# Nanobody design against ribosomal protein uS9

The target is small ribosomal subunit protein uS9 from the Parcubacteria group.

Target sequence: MQQKSKEETYYKGLGRRKEATARVRLFEDDGSSHTFIINDEHTLEEYFPTEFFQTVAREALELEDLPLETNFTVSVHLSGSGFAGQAEAMRLGIARALVEFDKEYRKPLKQVGYLRRDPRAKERKKPGKKKARKSSQWSKR

Starting nanobody, numbered sequentially rather than by an antibody scheme: EVQLVESGGGLVQAGESLRLSCAASGSITVIKPAGWYRQPPGKQREGVAAIIGSGATKYAESVKGRFAISKANAKNTVYLQMNSLRPEDTAVYYCKVFHDLHAYWGQGTQVTVSS

A model of the two together, with the target as the first chain:
């Protein structure tokens, strides 16, 4: 029996950093961790060449002071040049989408600087901090 | 308009296999990100398996090693091969496809596994 397909609700955020743009959509997901789909083609680890950029890209979802009670499928369409700019644009886009999901996230995200547009926000926070929960469950084959 | 047609469900005994199909049509001409979800009786819908354009796959812990997701681009169809079925796999199974930054759900197909 066929009928029209239903469109899933999502929360969106746009992040820009210099020439890079990240169009983020968060779809609530009952999985054991967040899932990342980059440009429909790649996992987070396939797309970004270093763990540093991967960490920057997902930082907004990993606030220790305000843990999320749900996981998301995070669809991101990245454009523009530079992995560093793309990772920061993605972080901003995710942060904005989280505020759309629940306004209570605005203050913690602002306090750590994830809602700030750069021209001066070079973040330094932490490539060497402890790892977040597993960031990906993708297998290569 | 997007149309997704699931098929392949049914009643089987524990230990048997089923293969679900989800054929996309309408404005979807290429399936890239897609997945399967299920809703057991009286429970919330949960993710089962996902596949993206690179071919990378993801599975729920409860189905790893037993289920395999795949797609056939020439047929615009996503599959879920379900082996070693258990009674707890009983659910309505839905495919989900991402297209143009939107996600679309199929209507669901029933899978019932008797012990």
């Amino acid at each position: 029996m066929q009928q029209k397909s239903k469109e899933e609700t999502y929360y969106k955020g746009l992040g820009r950093r210099k020439e890079a743009t990240a169009r983020v959509r968060l779809f609530e997901d009952d999985g054991s961790s967040h899932t990342f789909i980059i440009n429909d083609e790649h996992t987070l680890e396939e797309y970004f060449p270093t763990e540093f950029f991967q960490t920057v890209a997902r930082e907004a979802l990993e606030l220790e002071d305000l843990p999320l009670e749900t996981n998301f499928t995070v669809s991101v369409h990245l454009s523009g040049s530079g992995f560093a700019g793309q990772a920061e644009a993605m972080r901003l886009g995710i942060a904005r989408a989280l505020v759309e999901f629940d306004k209570e996230y605005r203050k913690p995200l602002k306090q750590v600087g994830y809602l700030r547009r750069d021209p001066r926000a070079k973040e330094r926070k932490k490539p060497g901090k402890k790892k977040a929960r597993k960031s990906s469950q993708w297998s290569k084959r | 308009e997007v149309q997704l047609v699931e098929s392949g469900g049914g009643l089987v005994q524990a230990g048997e296999s089923l293969r679900l199909s989800c054929a996309a049509s309408g404005s979807i001409t290429v399936i890239k990100p897609a997945g399967w979800y299920r809703q057991p009786p009286g429970k919330q819908r949960e993710g089962v398996a996902a596949i993206i354009g690179s071919g990378a796959t993801k599975y729920a812990e409860s189905v790893k090693g037993r289920f395999a997701i795949s797609k056939a681009n020439a047929k615009n169809t996503v599959y879920l091969q379900m082996n070693s079925l258990r009674p707890e796999d009983t659910a309505v199974y839905y495919c989900k496809v991402f297209h143009d930054l939107h996600a679309y759900w199929g209507q669901g197909t029933q899978v019932t596994v008797s012990s």

Every structure and binding effect described here is computed, not measured.

## 1. Binder position 54

The first trial changes Ser54 to Glu in CDR2. The serine hydrogen-bonds to the backbone of target Glu41 and to Glu46. This variant is predicted to lose affinity, and the starting design remains the running best. No reliable pose emerges, plausibly because an acid is unwelcome between two glutamates.

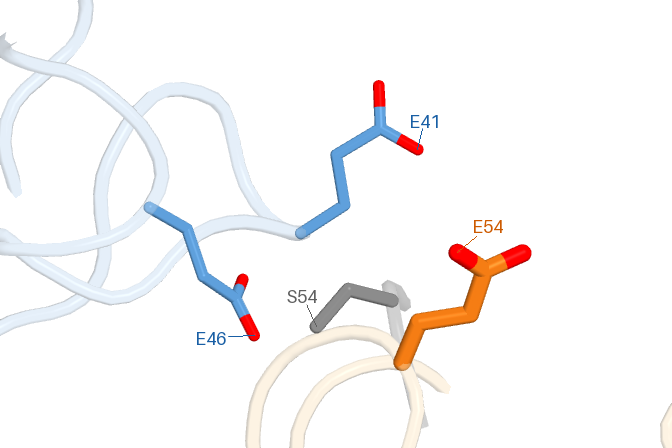
Ser54 to Glu near Glu41 and Glu46, with the old side chain gray, the new one orange and target residues blue. Throughout, dashed lines are the polar contacts of just the one model drawn; a bond that most other predictions lack is treated as absent in the text.

## 2. Binder positions 32, 33 and 56

The changes are Lys32 to Tyr and Pro33 to Ala in CDR1, and Ala56 to Lys in CDR2. Lys32 forms a salt bridge with target Glu41, Pro33 rests against target Ile37 and Asp40, and Ala56 meets target Trp138. The predicted result is a loss in binding relative to the running best. The variant cannot be placed with confidence. Removing the salt bridge may matter, but no change is isolated.

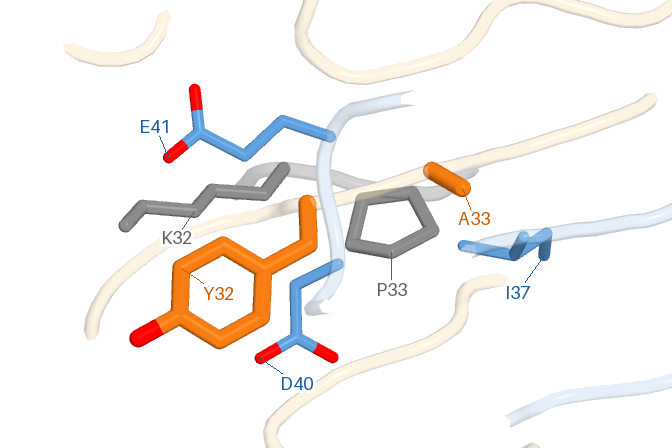
Lys32 to Tyr and Pro33 to Ala, with target Ile37, Asp40 and Glu41.

## 3. Binder position 58

This trial changes Lys58 to Gln in CDR2, where the lysine hydrogen-bonds to target Thr35 and lies against Gln137 and Trp138. The change is predicted to reduce affinity and is dropped. The pose is uncertain, though giving up a positive charge may be costly on this acidic face.

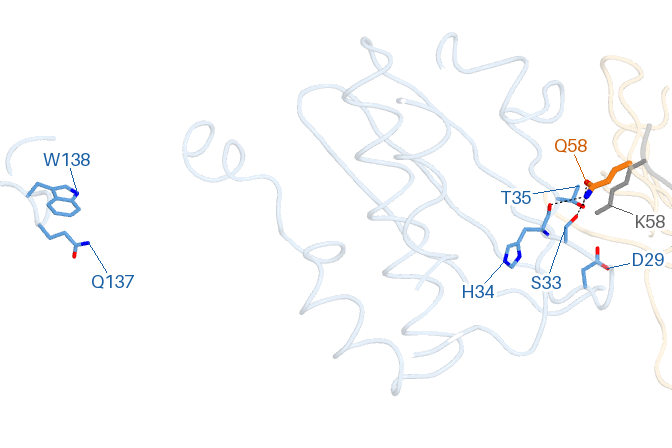
Lys58 to Gln, with target Thr35, Gln137 and Trp138.

## 4. Binder positions 52, 98 and 101

Ile52 to Met in CDR2 accompanies Phe98 to Val and Leu101 to Ile in CDR3. On the target, Ile52 touches Ile37, Glu41 to Thr43 and Trp138; Phe98 touches Phe27, Ile37 and Thr73; and Leu101 touches Arg25 and His77. With these changes, the complex is predicted to form less readily, so the starting design stands. Three hydrophobic contacts are reshaped at once, and without a dependable pose none can be blamed.

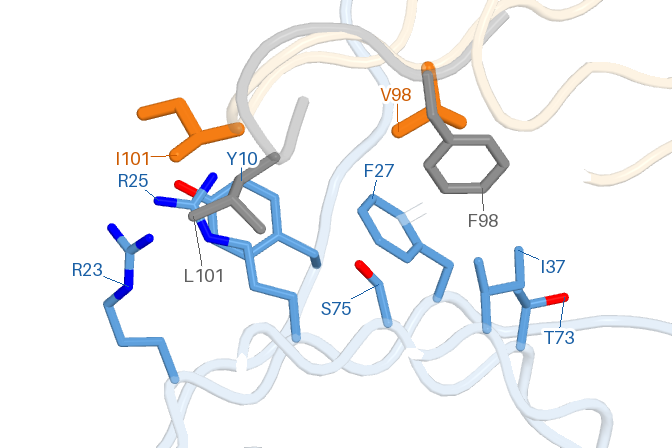
Leu101 to Ile and Phe98 to Val, laid onto the earlier pose near target Arg25, Phe27 and Ile37.

## 5. Binder positions 101 and 102

The changes are Leu101 to Met and His102 to Gln in CDR3. The leucine contacts target Arg25 and His77, while the histidine hydrogen-bonds to target Glu7 and touches Tyr10. The variant is predicted to gain affinity and becomes the running best.

Both positions keep their contacts. Met101 also reaches target Arg23, and Gln102 adds a hydrogen bond to the backbone of target Glu8. Flexible, unbranched side chains may follow this surface better, although either change could be responsible.

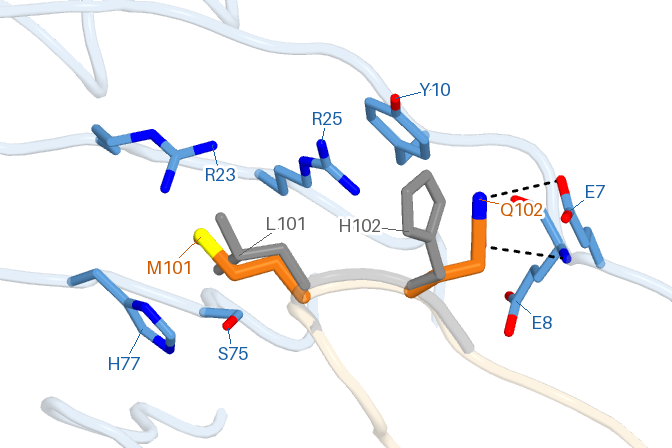
Leu101 to Met and His102 to Gln, with target Glu7, Glu8, Arg23, Arg25 and His77.

## 6. Binder position 56

This trial changes Ala56 to Arg, where the alanine now only grazes target Thr43 and Glu46. Predicted binding falls below that of the running best, which stays.

Arg56 forms a salt bridge with target Glu46, but binder Ile52 leaves target Ile37, and hydrogen bonds to target Thr35 and Ser5 disappear. In this setting the new ion pair apparently does not repay the disturbance.

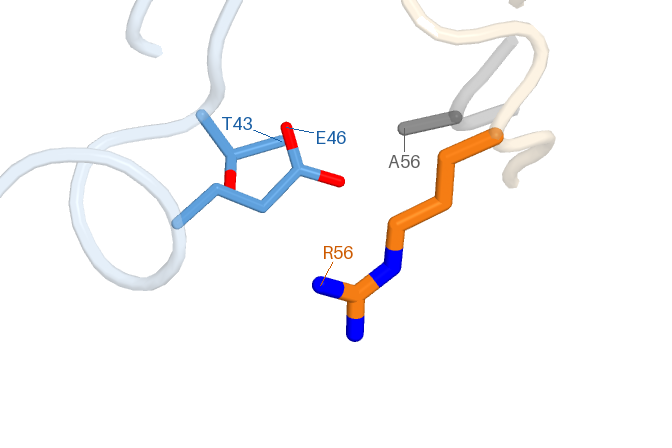
Ala56 to Arg, with target Thr43 and Glu46.

## 7. Binder positions 33, 52 and 56

The changes are Pro33 to Ala, Ile52 to Trp and Ala56 to Arg. Pro33 contacts target Ile37 and Asp40, Ile52 covers target Ile37 and Glu41 to Thr43, and Ala56 makes little contact. The combination is predicted to enhance affinity, and all three changes are carried forward.

Trp52 keeps the isoleucine's contacts, extends to target Thr35 and hydrogen-bonds to the backbone of target Phe36. Ala33 retains Ile37, and Arg56 pairs with Glu46. Since Arg56 alone was unfavorable, the gain probably depends on one or both of its companions, with the broad indole ring a plausible contributor.

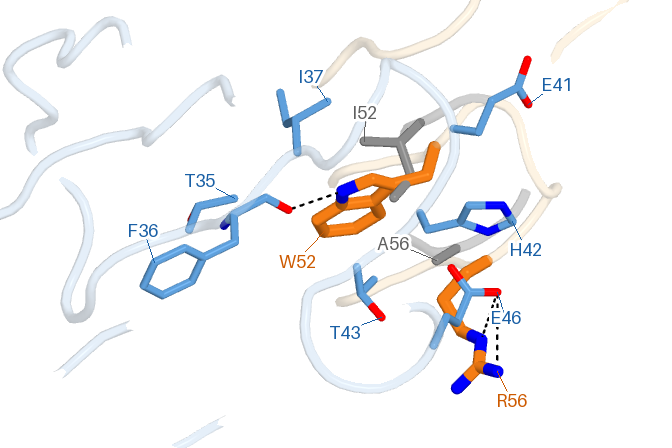
Ile52 to Trp and Ala56 to Arg, with target Thr35, Phe36, Ile37, Thr43 and Glu46.

## 8. Binder position 53

This trial changes Gly53 to Arg in CDR2. The glycine makes backbone hydrogen bonds with target Asp40 and Glu41. The complex is predicted to form much less readily, and Gly53 stays.

Arg53 gains a salt bridge with target Glu41, but binder Lys32 loses its own, and binder Ser54 loses its bonds to the Glu41 backbone. The Asp40 bond at position 53 also goes. This close backbone fit seems to leave little room for a side chain.

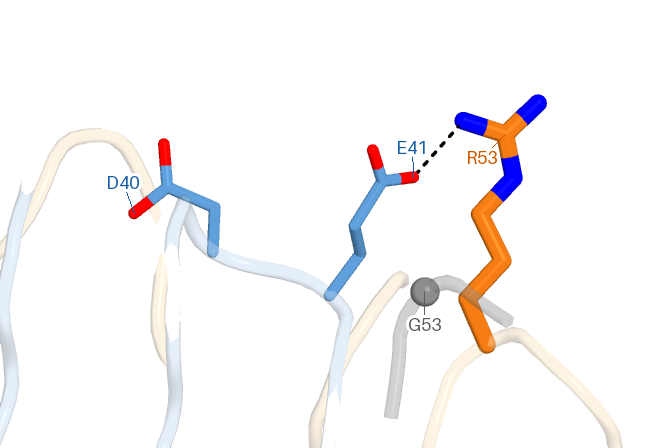
Gly53 to Arg, with target Asp40 and Glu41.

## 9. Binder positions 52, 53 and 56

The changes are Trp52 to Lys, Gly53 to Leu and Arg56 to Lys. These CDR2 residues respectively cover the target around Ile37, bond to the backbone of Asp40 and Glu41, and pair with Glu46. The variant is predicted to lose a great deal of affinity and is set aside. It has no reliable pose. Losing the ring and the glycine could each hurt, but the effects cannot be separated.

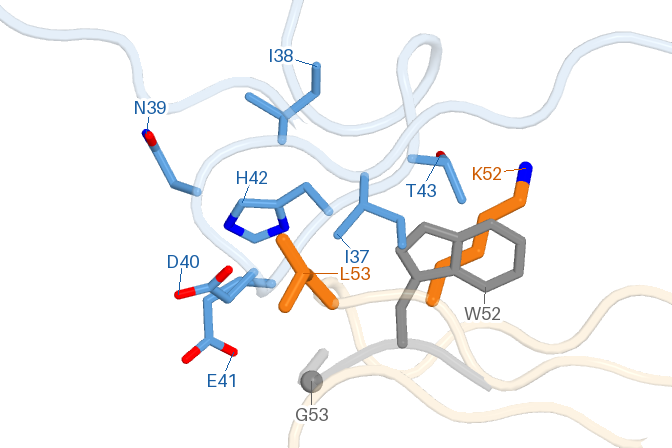
Trp52 to Lys and Gly53 to Leu, laid onto the earlier pose near target Ile37, Asp40 and Glu41.

## 10. Binder position 98

This trial changes Phe98 to Val, replacing a ring that touches target Phe27, Ile37 and Thr73. The predicted result is a gain in binding, and Val98 joins the running best.

Valine keeps only Ile37. Binder Lys96 trades its salt bridge with target Glu8 for a hydrogen bond to Thr73, and binder Met101 reaches target Val24. The smaller side chain may let CDR3 settle differently, though the contacts do not fully explain the gain. The loss in trial 4 may therefore reflect the accompanying changes or the earlier background.

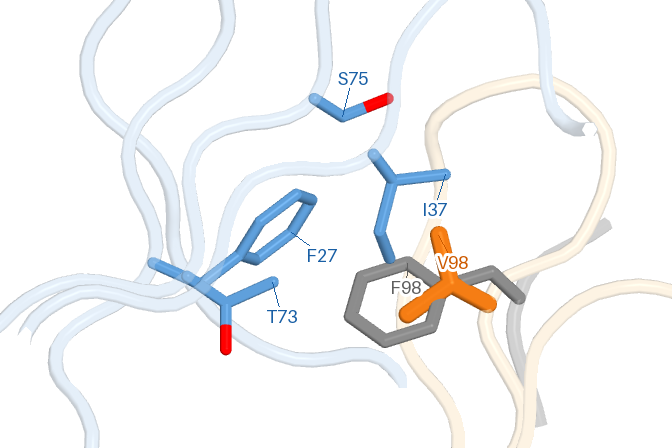
Phe98 to Val, with target Phe27, Ile37 and Thr73.

## 11. Binder position 54

The change is Ser54 to Leu, at a serine still hydrogen-bonded to target Glu41 and Glu46. It is predicted to reduce affinity sharply and is not kept.

Leu54 touches target His42 but makes none of those bonds, and binder Lys32 loses its salt bridge with target Glu41. Together with the glutamate result, this suggests a site that needs a small hydrogen-bond donor.

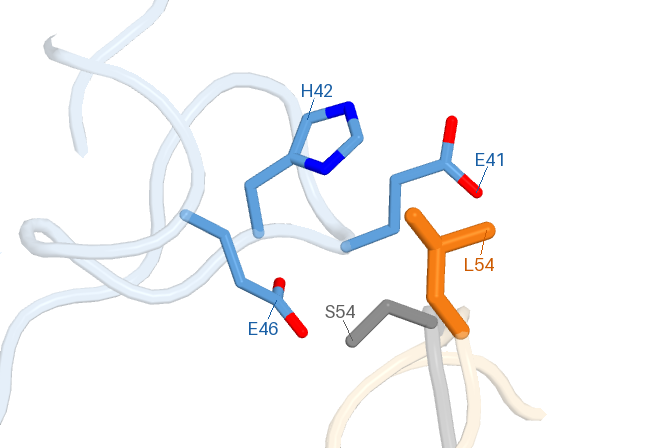
Ser54 to Leu, with target Glu41, His42 and Glu46.

## 12. Binder positions 53 and 54

The changes are Gly53 to Lys and Ser54 to Asp. Both original residues bond to the backbone of target Glu41, and the serine also bonds to Glu46. The complex is predicted to form far less readily, leaving the running best unchanged.

Lys53 pairs with target Glu41 while binder Lys32 loses that partner, echoing trial 8. Asp54 gives up the serine's bonds and brings negative charge close to target Glu46. Both changes probably contribute.

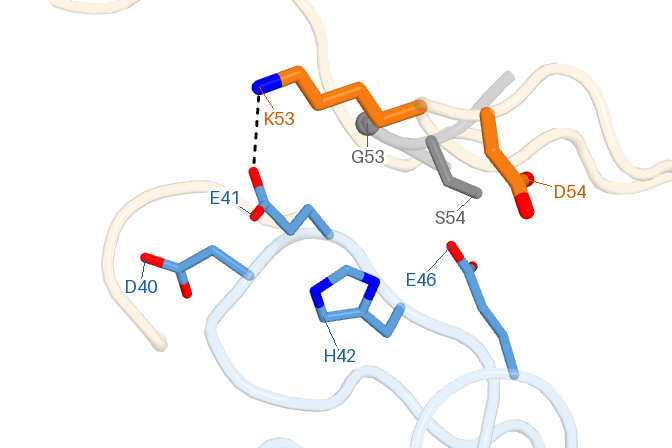
Ser54 to Asp and Gly53 to Lys, with target Glu41 and Glu46.

## 13. Binder positions 32, 53 and 56

This trial combines Lys32 to Arg, Gly53 to Ser and Arg56 to Lys. Lys32 and Gly53 hold target Glu41 by salt bridge and backbone bond respectively, while Arg56 lies against target Thr43 and Glu46. The variant is predicted to lose much affinity and is discarded.

No trustworthy pose is found, although every charge is preserved. Even serine may be too large at position 53, but the other changes cannot be cleared.

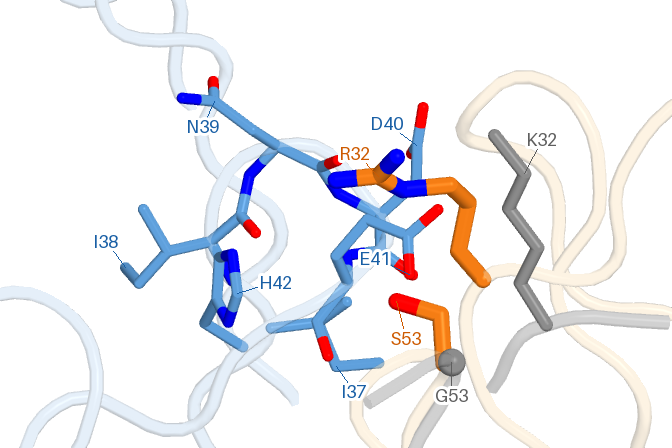
Lys32 to Arg and Gly53 to Ser, laid onto the earlier pose near target Asp40 and Glu41.

## 14. Binder position 52

The change is Trp52 to Tyr. The tryptophan spans target Thr35, Ile37 and Glu41 to Thr43, and bonds to the Phe36 backbone. The predicted result is a large loss in binding, so Trp52 remains.

Tyrosine retains only target His42 and Thr43. Aromatic character alone appears insufficient, and the indole's breadth and NH donor probably both matter.

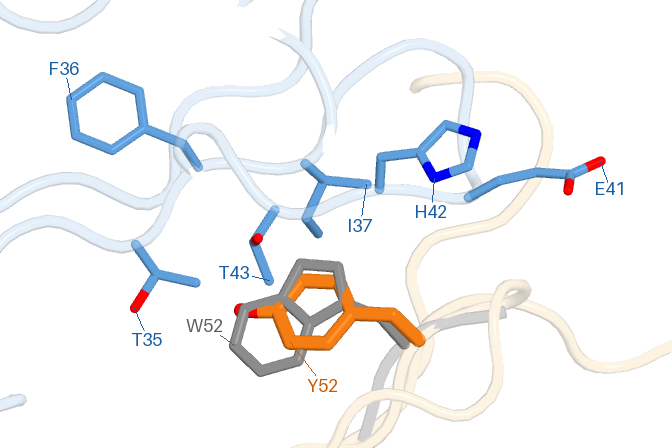
Trp52 to Tyr, with target Thr35, Phe36, Ile37, His42 and Thr43.

## 15. Binder position 96

This trial changes Lys96 to Arg in CDR3, where the lysine hydrogen-bonds to target Thr73. The change is predicted to enhance affinity and enters the running best.

Arg96 keeps that bond, forms salt bridges with target Glu8 and Asp29, and bonds to the backbone of target Glu28. Its guanidinium group can donate in several directions, which likely suits this cluster of acceptors.

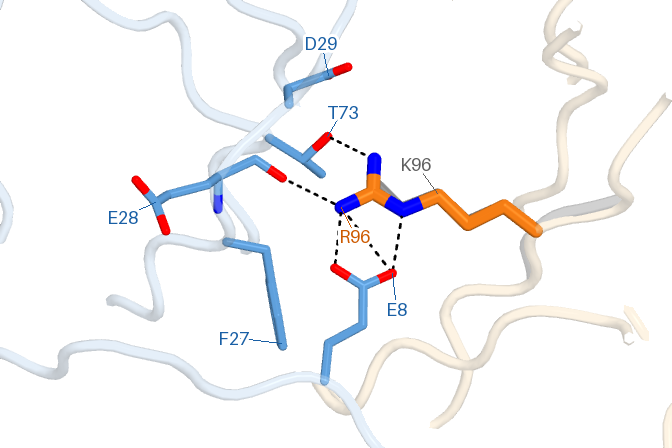
Lys96 to Arg, with target Glu8, Glu28, Asp29 and Thr73.

## 16. Binder positions 56, 101 and 102

The changes are Arg56 to Glu, Met101 to Ile and Gln102 to Glu. Arg56 pairs with target Glu46, Met101 spans target Arg23 to Arg25 and Ser75 to His77, and Gln102 touches target Glu7 and bonds to the Glu8 backbone. The complex is predicted to form less readily, and none of the changes is kept.

Glu56 now faces target Glu46, Glu102 faces target Glu7, and Ile101 holds only target Arg25. Repulsion and reduced packing are both plausible causes.

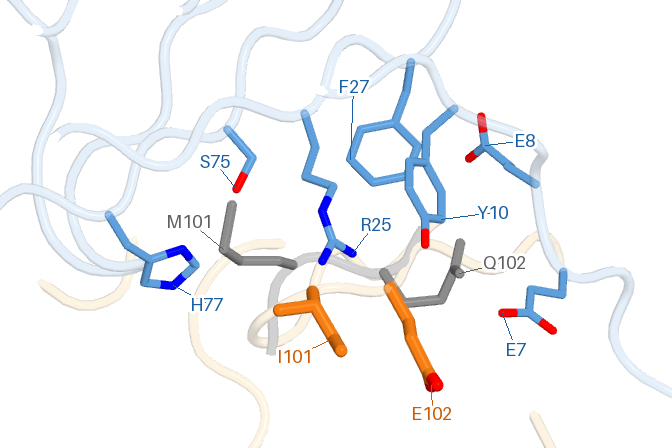
Met101 to Ile and Gln102 to Glu, with target Glu7, Glu8, Arg25 and His77.

## 17. Binder positions 54, 98 and 100

This trial combines Ser54 to Asp, Val98 to Ser and Asp100 to Tyr. Ser54 bonds to target Glu41 and Glu46, Val98 rests on target Ile37, and Asp100 in CDR3 only brushes target Arg25, Asp40 and His77. The variant is predicted to lose affinity heavily and is dropped.

Tyr100 makes a backbone bond to target Asp40, but Ser98 scarcely reaches Ile37, and Asp54 again sits near Glu46. Losing the serine at 54 is a likely cause, though it is not isolated here.

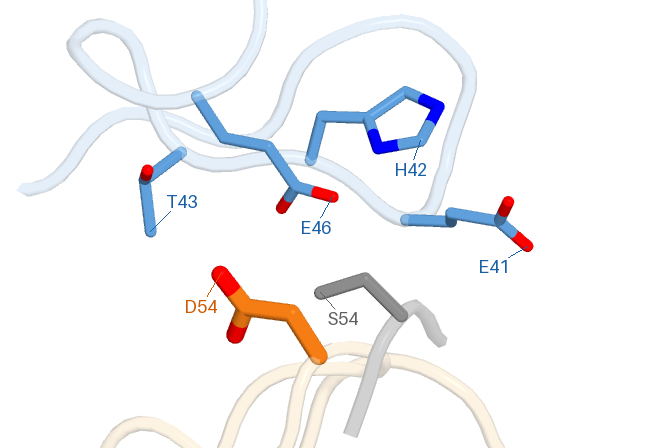
Ser54 to Asp, with target Glu41, His42, Thr43 and Glu46.

## The final design and what the target favors

The best design overall comes from trial 15 and carries Ala33, Trp52, Arg56, Arg96, Val98, Met101 and Gln102. Its modelled interface is confident, and it is predicted to bind far better than the starting nanobody.

Final sequence: EVQLVESGGGLVQAGESLRLSCAASGSITVIKAAGWYRQPPGKQREGVAAIWGSGRTKYAESVKGRFAISKANAKNTVYLQMNSLRPEDTAVYYCRVVHDMQAYWGQGTQVTVSS

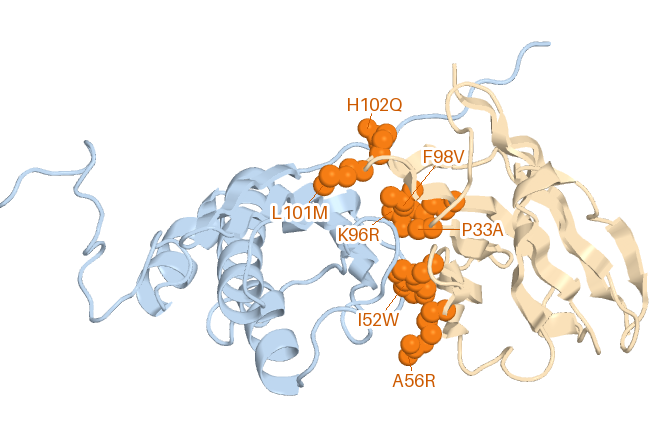
The final complex, with the target pale blue, the binder pale orange and side chains that differ from the start as orange spheres.

The predictions favor a close CDR2 fit against the target loop around Glu41, using glycine at binder position 53 and serine at 54. Around target Ile37, they favor a broad tryptophan at binder position 52 and a compact valine at 98. A flexible methionine at 101 suits the target strands bearing Arg25 and His77, with neutral glutamine at 102 beside target Glu7, though these two were introduced together.

Positive charge is favored where it reaches an acid without displacing a neighbor: binder Arg96 toward target Glu8 and Asp29, Lys32 toward Glu41, and Lys58 toward Glu45. Binder Arg56 pairs with target Glu46 but appears in a gain only alongside Ala33 and Trp52.

The predictions argue against any side chain at binder position 53, bulk or acid at 54, and a smaller ring at 52. Less directly, they disfavor isoleucine at 101 and acids facing target Glu7 or Glu46. An added salt bridge is not favored when it costs existing backbone bonds or packing.